Designing a nanobody against a thermonuclease family protein

The surface in question is a patch of loops, strands and a little helix on a thermonuclease family protein from Hyphomicrobiales. The binder is a 124-residue nanobody with three binding loops, CDR1, CDR2 and CDR3.

Target sequence: MPICNHGRRINCVVDGDTIWVDGEKIRLDSINAPEVQGRCDRERVLAARATERLSGLLSADAFEIARKGKDRYDRTLARVTISGRDVGTTLIGEGLAHAWHGQKRSWCSGP

Starting nanobody: QVQLVESGGGLVQAGGSLTLSCVASGRTDSINAMGWFRQAPGKEREFVAAISRSYKRTNYADSVKGRFTISRDDAKNTVYLQMNSLKPEETAVYYCAAFSVYGRRLRNLKPKYWGQGTQVTVSS

A model of the two together, with the target as the first chain:
């Protein structure tokens, strides 16, 4: 699944926790990835890595989408798995996302 | 825990048209695509067409392109197969199928759920 560009968003990765699948905007549930337009260089670098990693994972294998509802922004909240393994857990284990526990953690720690 | 129920099969003369319907019920939130397979007597079950959930991305077997059209009504959890210019070799049991996985080529995916099938007979 390619990274989104300036064209129509049908099947592409926006960032480390947001994708488009067949025209549906999917937000990966229970994780928070660095923002592509983050306030610090570290966040922006990690956002690029998370985006590329998610693109690679979703390009390599078929995946399942377990939909949990919609958020206030009309994104589908979902868990995405490859062979039963949650891609969100993979990103967290690689330092490319934080587990979401009701508050956003900073990516911009210290200088 | 998805049930698929086909309808619309029957007898039709060669060159005729027929519309198949398939209604999904149960835990349909896990369905990413729906489609049709067919099995002629003495042959293996083969892919006919599939359509994705949201954008309605379609995929067709080469033998039916231009003659068959798959469509979907998301509100009714129903998929339709419009079959035009039917040929006698298209006589088969047509099975509705549902896919729980996403991939680039819907025809390469293995369905998770199957209907009981509906007979289509094309007389010469």
């Amino acid at each position: 699944m390619p990274i989104c560009n300036h064209g129509r968003r049908i099947n592409c990765v926006v960032d480390g926790d947001t994708i488009w699948v067949d025209g549906e905007k999917i937000r990966l549930d229970s994780i928070n990835a660095p923002e592509v337009q983050g306030r610090c260089d570290r966040e922006r670098v990690l956002a690029a890595r998370a985006t590329e990693r998610l693109s690679g994972l979703l390009s390599a294998d078929a995946f399942e989408i377990a939909r949990k509802g919609k958020d206030r922004y009309d994104r589908t909240l979902a868990r995405v798995t490859i062979s039963g393994r949650d891609v969100g857990t993979t990103l967290i284990g690689e330092g490319l996302a934080h587990a979401w526990h009701g508050q956003k953690r900073s990516w911009c720690s210290g200088p | 825990q998805v049930q698929l129920v086909e309808s619309g099969g029957g007898l039709v003369q060669a060159g005729g048209s027929l519309t198949l319907s398939c209604v999904a019920s149960g835990r349909t939130d896990s369905i990413n695509a729906m489609g049709w397979f067919r099995q002629a007597p003495g042959k293996e079950r083969e892919f006919v067409a599939a359509i994705s959930r949201s954008y309605k991305r379609t995929n067709y077997a080469d033998s039916v392109k231009g003659r068959f059209t798959i469509s979907r009504d998301d509100a009714k959890n129903t998929v339709y197969l419009q079959m035009n210019s039917l040929k006698p070799e298209e006589t088969a049991v047509y099975y509705c199928a549902a896919f729980s996985v996403y991939g680039r080529r819907l025809r390469n995916l293995k369905p998770k759920y199957w209907g009981q099938g509906t007979q289509v007979t094309v007389s010469s």

All structures here, and the binding outcomes drawn from them, are computed rather than measured. Numbering is sequential along each chain, and residues are the nanobody's unless assigned to the target. Each round tests swaps on the baseline, the best design so far. The starting design has no reliably predicted position on the target.

Round 1 pairs Arg53Tyr in CDR2 with Tyr102Ser in CDR3, and the predicted effect is unfavorable for binding. One loop trades a charge for a ring and the other loses a ring, but neither design is placed securely enough to read contacts.

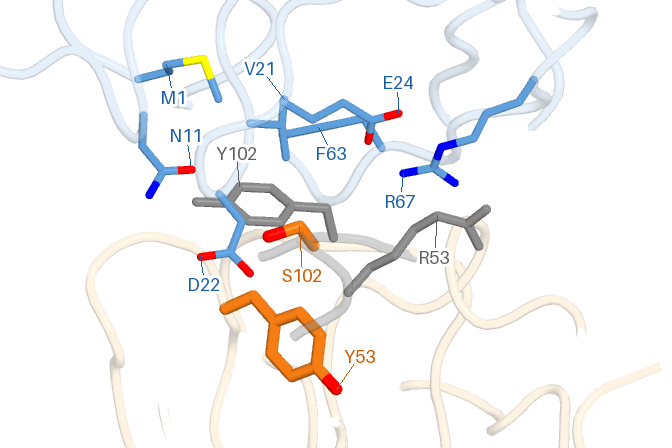
Arg53Tyr and Tyr102Ser near target Val21, Asp22, Phe63 and Arg67, with old side chains gray, new ones orange and target residues blue. In every panel, a dashed line is a polar contact in that particular model; the discussion ignores those that don't recur across predictions.

In round 2, the modelled interface after Asp29Glu in CDR1 is plausibly as stable as before. The acid grows by one carbon, the placement stays uncertain, and the swap is not kept.

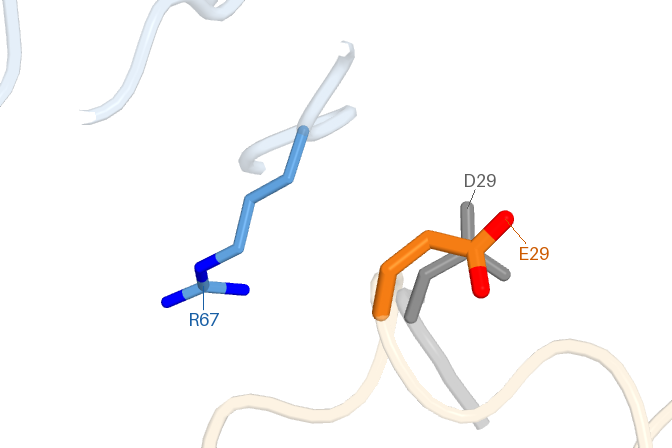
Asp29Glu beside target Arg67.

Round 3, Asp29Tyr with Tyr55Leu in CDR2, is predicted to be detrimental to binding. An acid becomes aromatic and an aromatic becomes aliphatic, with no dependable contacts to explain the result.

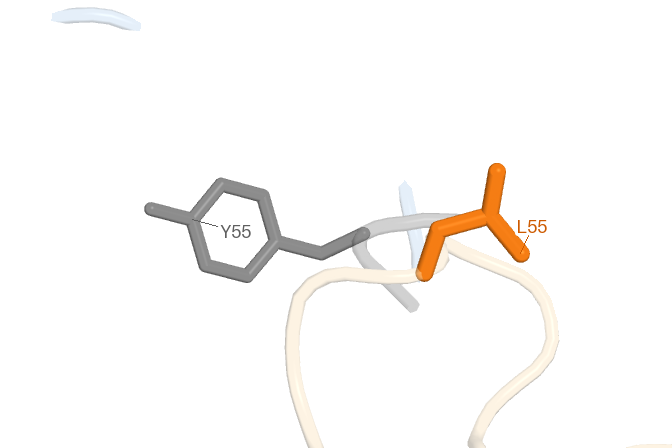
Tyr55Leu, with the old binder overlaid on the new pose and no target residue near enough to draw.

Round 4 combines Arg57Asn in CDR2 with Tyr102Asn, and the computed effect is unfavorable. Two large side chains become short amides, and the docking remains unresolved.

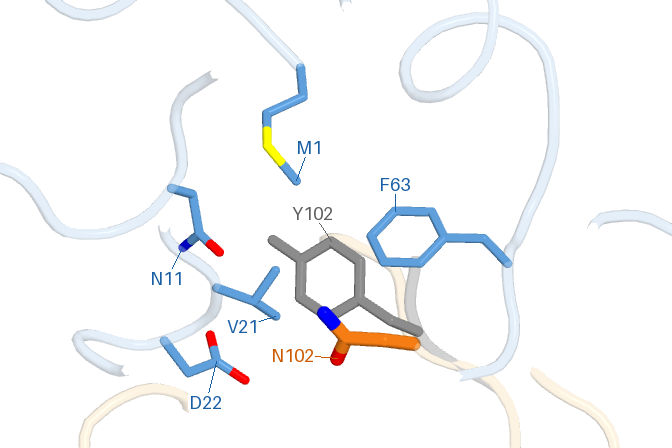
Tyr102Asn near target Asn11, Val21, Asp22 and Phe63.

In round 5, Tyr55Glu and the CDR3 swap Val101Tyr leave a modelled interface that is plausibly less stable. CDR2 gains an acid and CDR3 gains bulk, without settling the nanobody's position.

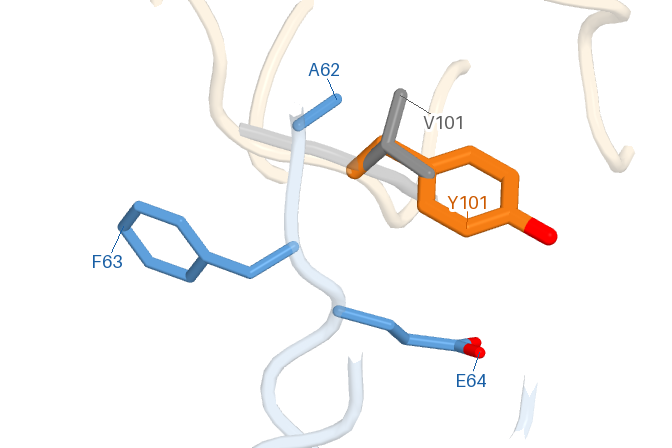
Val101Tyr beside target Ala62, Phe63 and Glu64.

Round 6, Arg104Lys in CDR3, is expected to be neutral for binding. The positive charge survives, the placement is still doubtful, and the baseline keeps arginine.

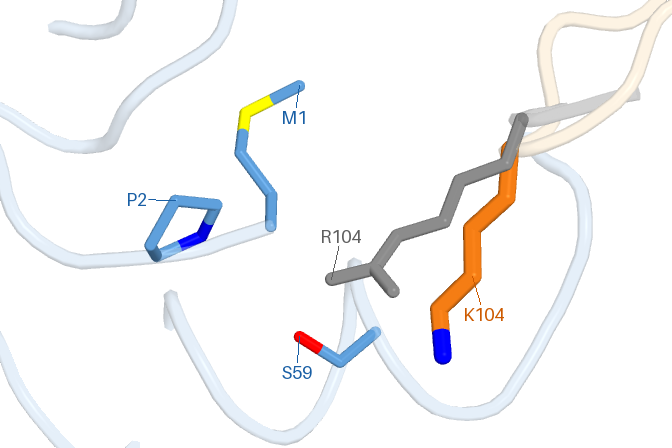
Arg104Lys near target Met1, Pro2 and Ser59.

Round 7 tries Tyr55Pro, with an unfavorable predicted effect. Proline removes both the aromatic ring and the backbone NH, though no trustworthy pose shows whether either matters here.

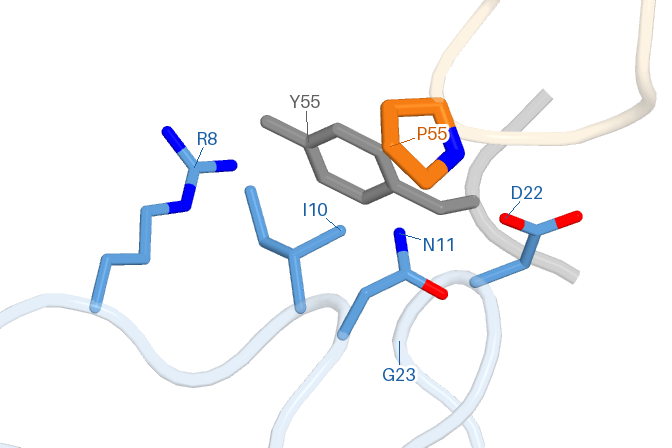
Tyr55Pro near target Arg8, Ile10 and Asp22.

In round 8, the modelled interface after Asp29Phe and the CDR3 swap Leu109Phe is plausibly less stable. Two added hydrophobic rings do not produce a definite binding position.

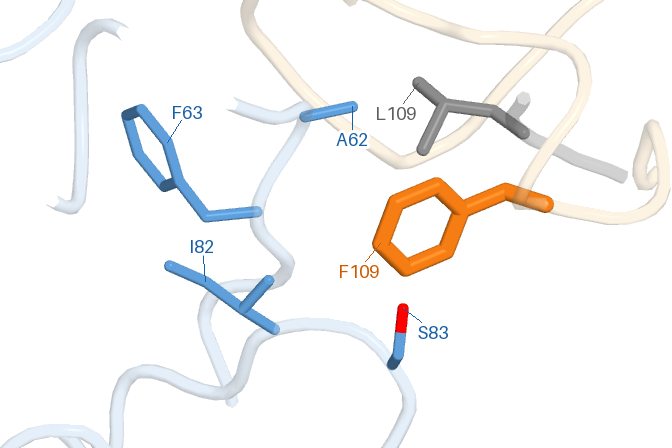
Leu109Phe near target Ala62, Phe63, Ile82 and Ser83, with the old binder overlaid on the new pose.

Round 9, Asn32Thr in CDR1 with Tyr102Arg, is predicted to hinder binding. An amide becomes a branched alcohol and a ring becomes a cation, but the contacts are too uncertain to interpret.

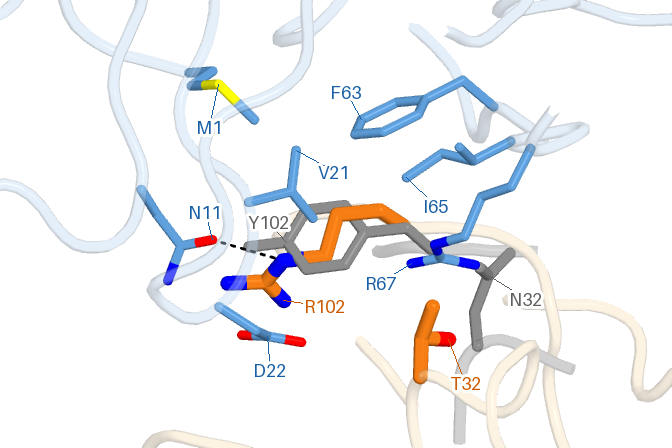
Asn32Thr and Tyr102Arg near target Asp22, Phe63, Ile65 and Arg67.

Round 10 tests Arg53Tyr alone, and the computed effect is unfavorable. This half of round 1 is therefore costly by itself, although the structural reason is unknown.

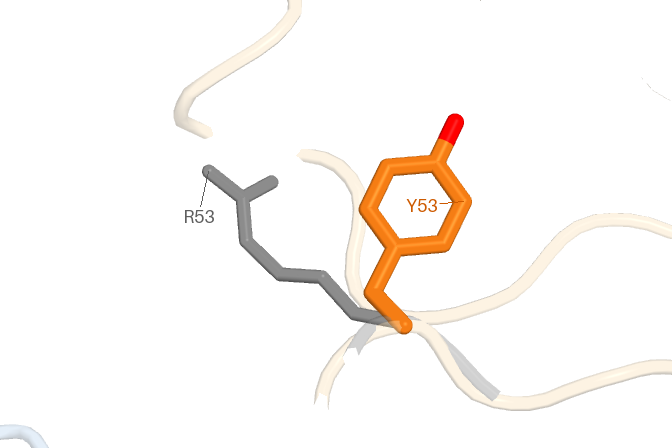
Arg53Tyr, with the old binder overlaid on the new pose and no target residue within drawing range.

In round 11, the modelled interface after Arg57Tyr is plausibly less stable. Losing the positive charge or adding a rigid ring could be responsible; the unsettled docking cannot distinguish them.

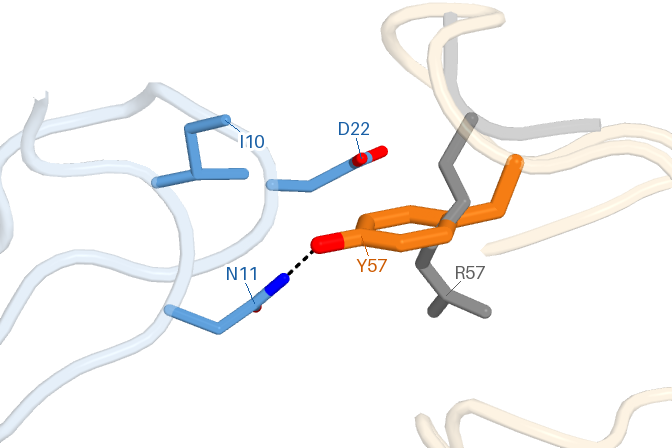
Arg57Tyr near target Ile10, Asn11 and Asp22.

Round 12, Arg53Pro with Tyr102Pro, is expected to be detrimental to binding. Prolines constrain two loops at once, no convincing placement emerges, and the starting design remains the baseline.

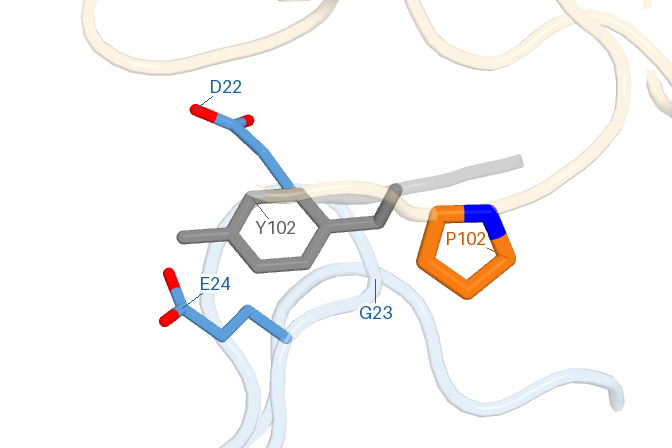
Tyr102Pro near target Asp22, Gly23 and Glu24, with the old binder overlaid on the new pose.

Round 13 pairs Ser52Thr in CDR2 with Val101Gln, and the predicted effect is strongly favorable. The nanobody now takes a well-defined position. Gln101, longer and more polar than valine, lies against target Ala62 and Glu64, which may suit a spot that mixes a small hydrophobe with an acid. Thr52 makes no consistent target contact, though its extra methyl could influence the loop's shape. Neither swap is tested alone, so the credit stays with the pair, and both enter the baseline.

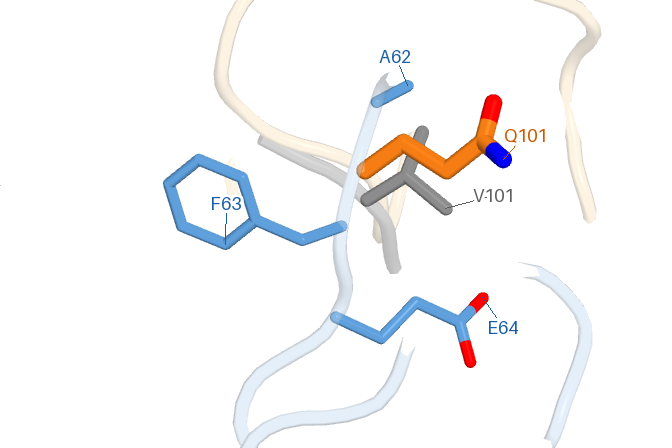
Val101Gln beside target Ala62, Phe63 and Glu64.

In round 14, the modelled interface after Tyr55Gly and the CDR3 swap Ser100Gly is plausibly far less stable. In the baseline, Tyr55 rests against target Ile10 and Asp22, while Ser100 hydrogen-bonds to target Glu64. With the glycines, the defined pose disappears. Missing side chains and more flexible loops may both contribute, and the swaps are dropped.

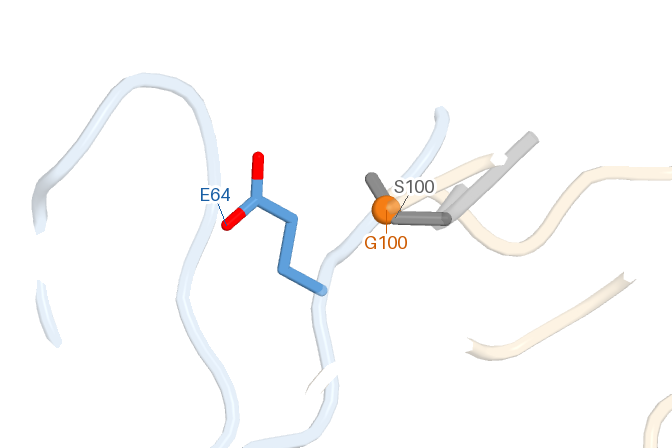
Ser100Gly beside target Glu64.

Round 15, Arg104Lys with Leu109Tyr, is predicted to be highly detrimental to binding. Arg104 hydrogen-bonds to the backbone of target Ser59 and Ala60. Lysine still lies against target Asp61 and Ala62 but keeps only the Ala60 bond, perhaps because its amine cannot span what a guanidinium group can. Leu109 grazes target Ala62, whereas tyrosine finds no lasting contact, and Gln101 loses its packing against target Glu64. Lysine alone is neutral in round 6, but that design lacks a settled pose, so the blame cannot be apportioned. Neither swap is kept.

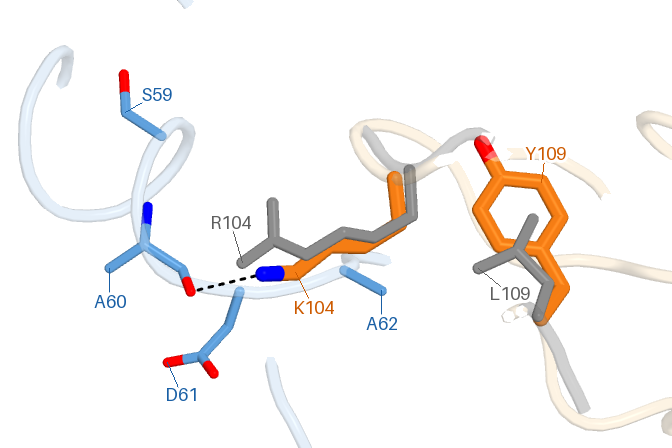
Arg104Lys and Leu109Tyr near target Ser59, Ala60, Asp61 and Ala62.

Round 16 tries Asn32Glu, and the computed effect is favorable for binding. Asparagine only brushes target Asp22, while glutamate reaches target Ile65 and forms a salt bridge with target Arg67. Added length and complementary charge are the likely explanation. The neighbors adjust too: Thr52 now nestles against target Asp22 and hydrogen-bonds to it, and the Arg53 backbone bonds to the same residue. In exchange, Arg57 loses its salt bridge to target Asp22, and Tyr102 lets go of target Ile65 and Arg67. Glu32 joins the baseline.

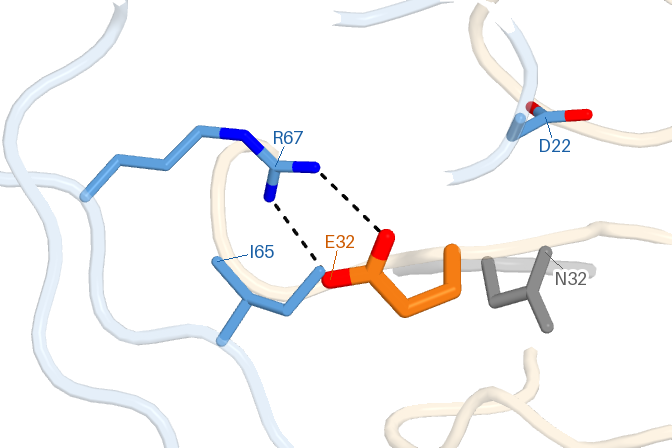
Asn32Glu among target Asp22, Ile65 and Arg67.

In round 17, the modelled interface after Ser100Lys is plausibly as stable as before. Serine's hydrogen bond to target Glu64 gives way to packing against that residue, with no salt bridge despite the opposite charges. The trade appears even, and serine stays.

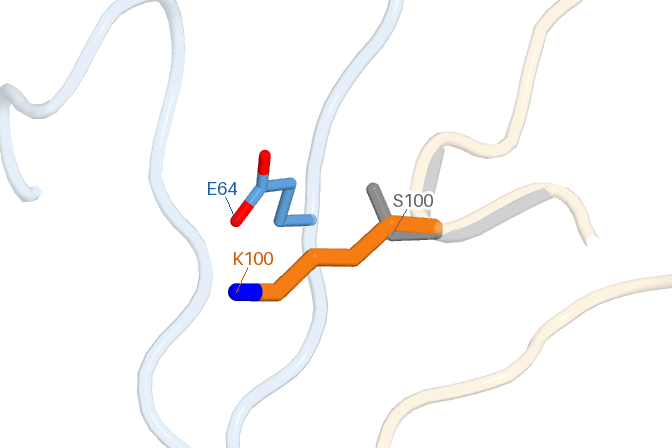
Ser100Lys beside target Glu64.

Round 18, Arg57Ser with Tyr102Ile, is expected to be beneficial for binding. Position 57 is now peripheral, with arginine skimming target Asn11 and serine skimming target Asp22. Ile102 gives up tyrosine's hydrogen bond and packing with target Asn11, yet still sits against target Val21, Asp22 and Phe63 and keeps the main-chain hydrogen bond to that phenylalanine. Arg104 recovers its bond to the target Ala60 backbone and its contact with target Ala62, which come and go between baselines. A compact hydrophobe may fit better between the target's valine and phenylalanine, but neither swap is isolated. Both are carried forward.

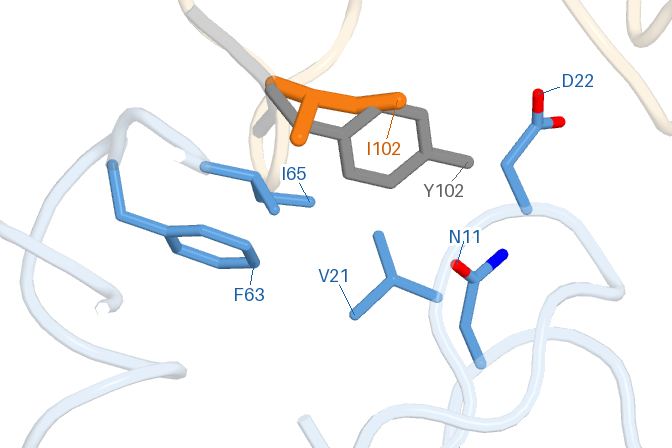
Tyr102Ile near target Asn11, Val21, Asp22 and Phe63.

Round 19 combines Glu32Val with Ile102Trp, and the predicted effect is strongly unfavorable. Valine forfeits the contact with target Ile65 and the salt bridge to target Arg67, and scarcely reaches target Asp22. Tryptophan retains isoleucine's contacts and adds target Asn11, but Arg104 loses its bonds to the backbone of target Ser59 and Ala60 and its contact with target Ala62. The lost charge pair and a CDR3 displaced by bulk are both possible causes. The baseline stands.

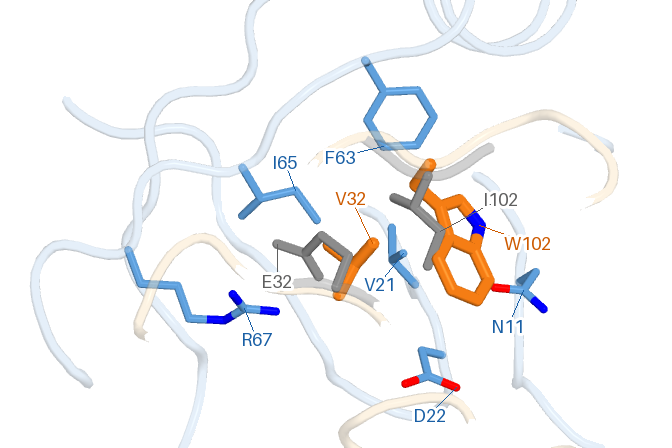
Glu32Val and Ile102Trp near target Asn11, Asp22, Phe63, Ile65 and Arg67.

The best design overall comes from round 18 and carries Asn32Glu, Ser52Thr, Arg57Ser, Val101Gln and Tyr102Ile. Its interface is confidently modelled, and its predicted binding is far better than the start's.

Final nanobody: QVQLVESGGGLVQAGGSLTLSCVASGRTDSIEAMGWFRQAPGKEREFVAAITRSYKSTNYADSVKGRFTISRDDAKNTVYLQMNSLKPEETAVYYCAAFSQIGRRLRNLKPKYWGQGTQVTVSS

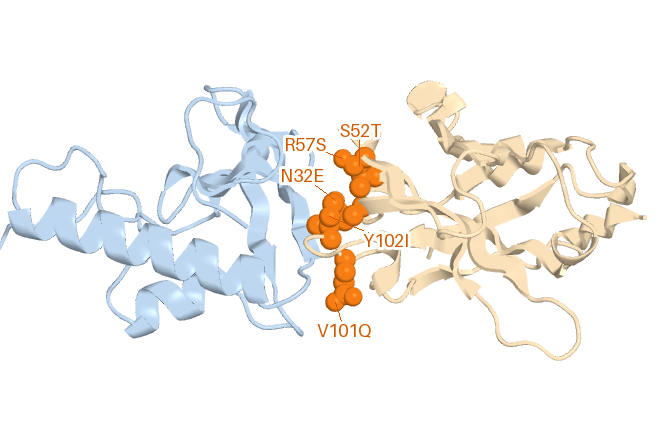
The final complex, with the target pale blue, the nanobody pale orange and the changed side chains as orange spheres.

On this target, the predictions favor a binder that engages with all three loops. In CDR1, they favor a long acid at 32 to reach target Ile65 and Arg67, with the Asp29 backbone also bonding to that arginine. CDR2 surrounds target Asp22 with hydrogen bonds from Thr52 and the backbones of Arg53, Ser54 and Tyr55, while the tyrosine also covers target Arg8 and Ile10. Arg53 sits near the like charge of target Arg67, yet no tested replacement helps. Position 57 can be small.

In CDR3, the predictions favor a polar residue at 100 facing target Glu64, glutamine at 101 against target Ala62 and Glu64, a compact hydrophobe at 102 against target Val21 and Phe63, and arginine at 104 to hold the target's backbone at Ser59 and Ala60. They discourage replacing Tyr55, putting glycine or proline at the contact positions tested, removing the acid at 32, and adding aromatic bulk to the loops. Most of these preferences rest on paired swaps, and glutamate at 32 is the only predicted gain shown by a single one.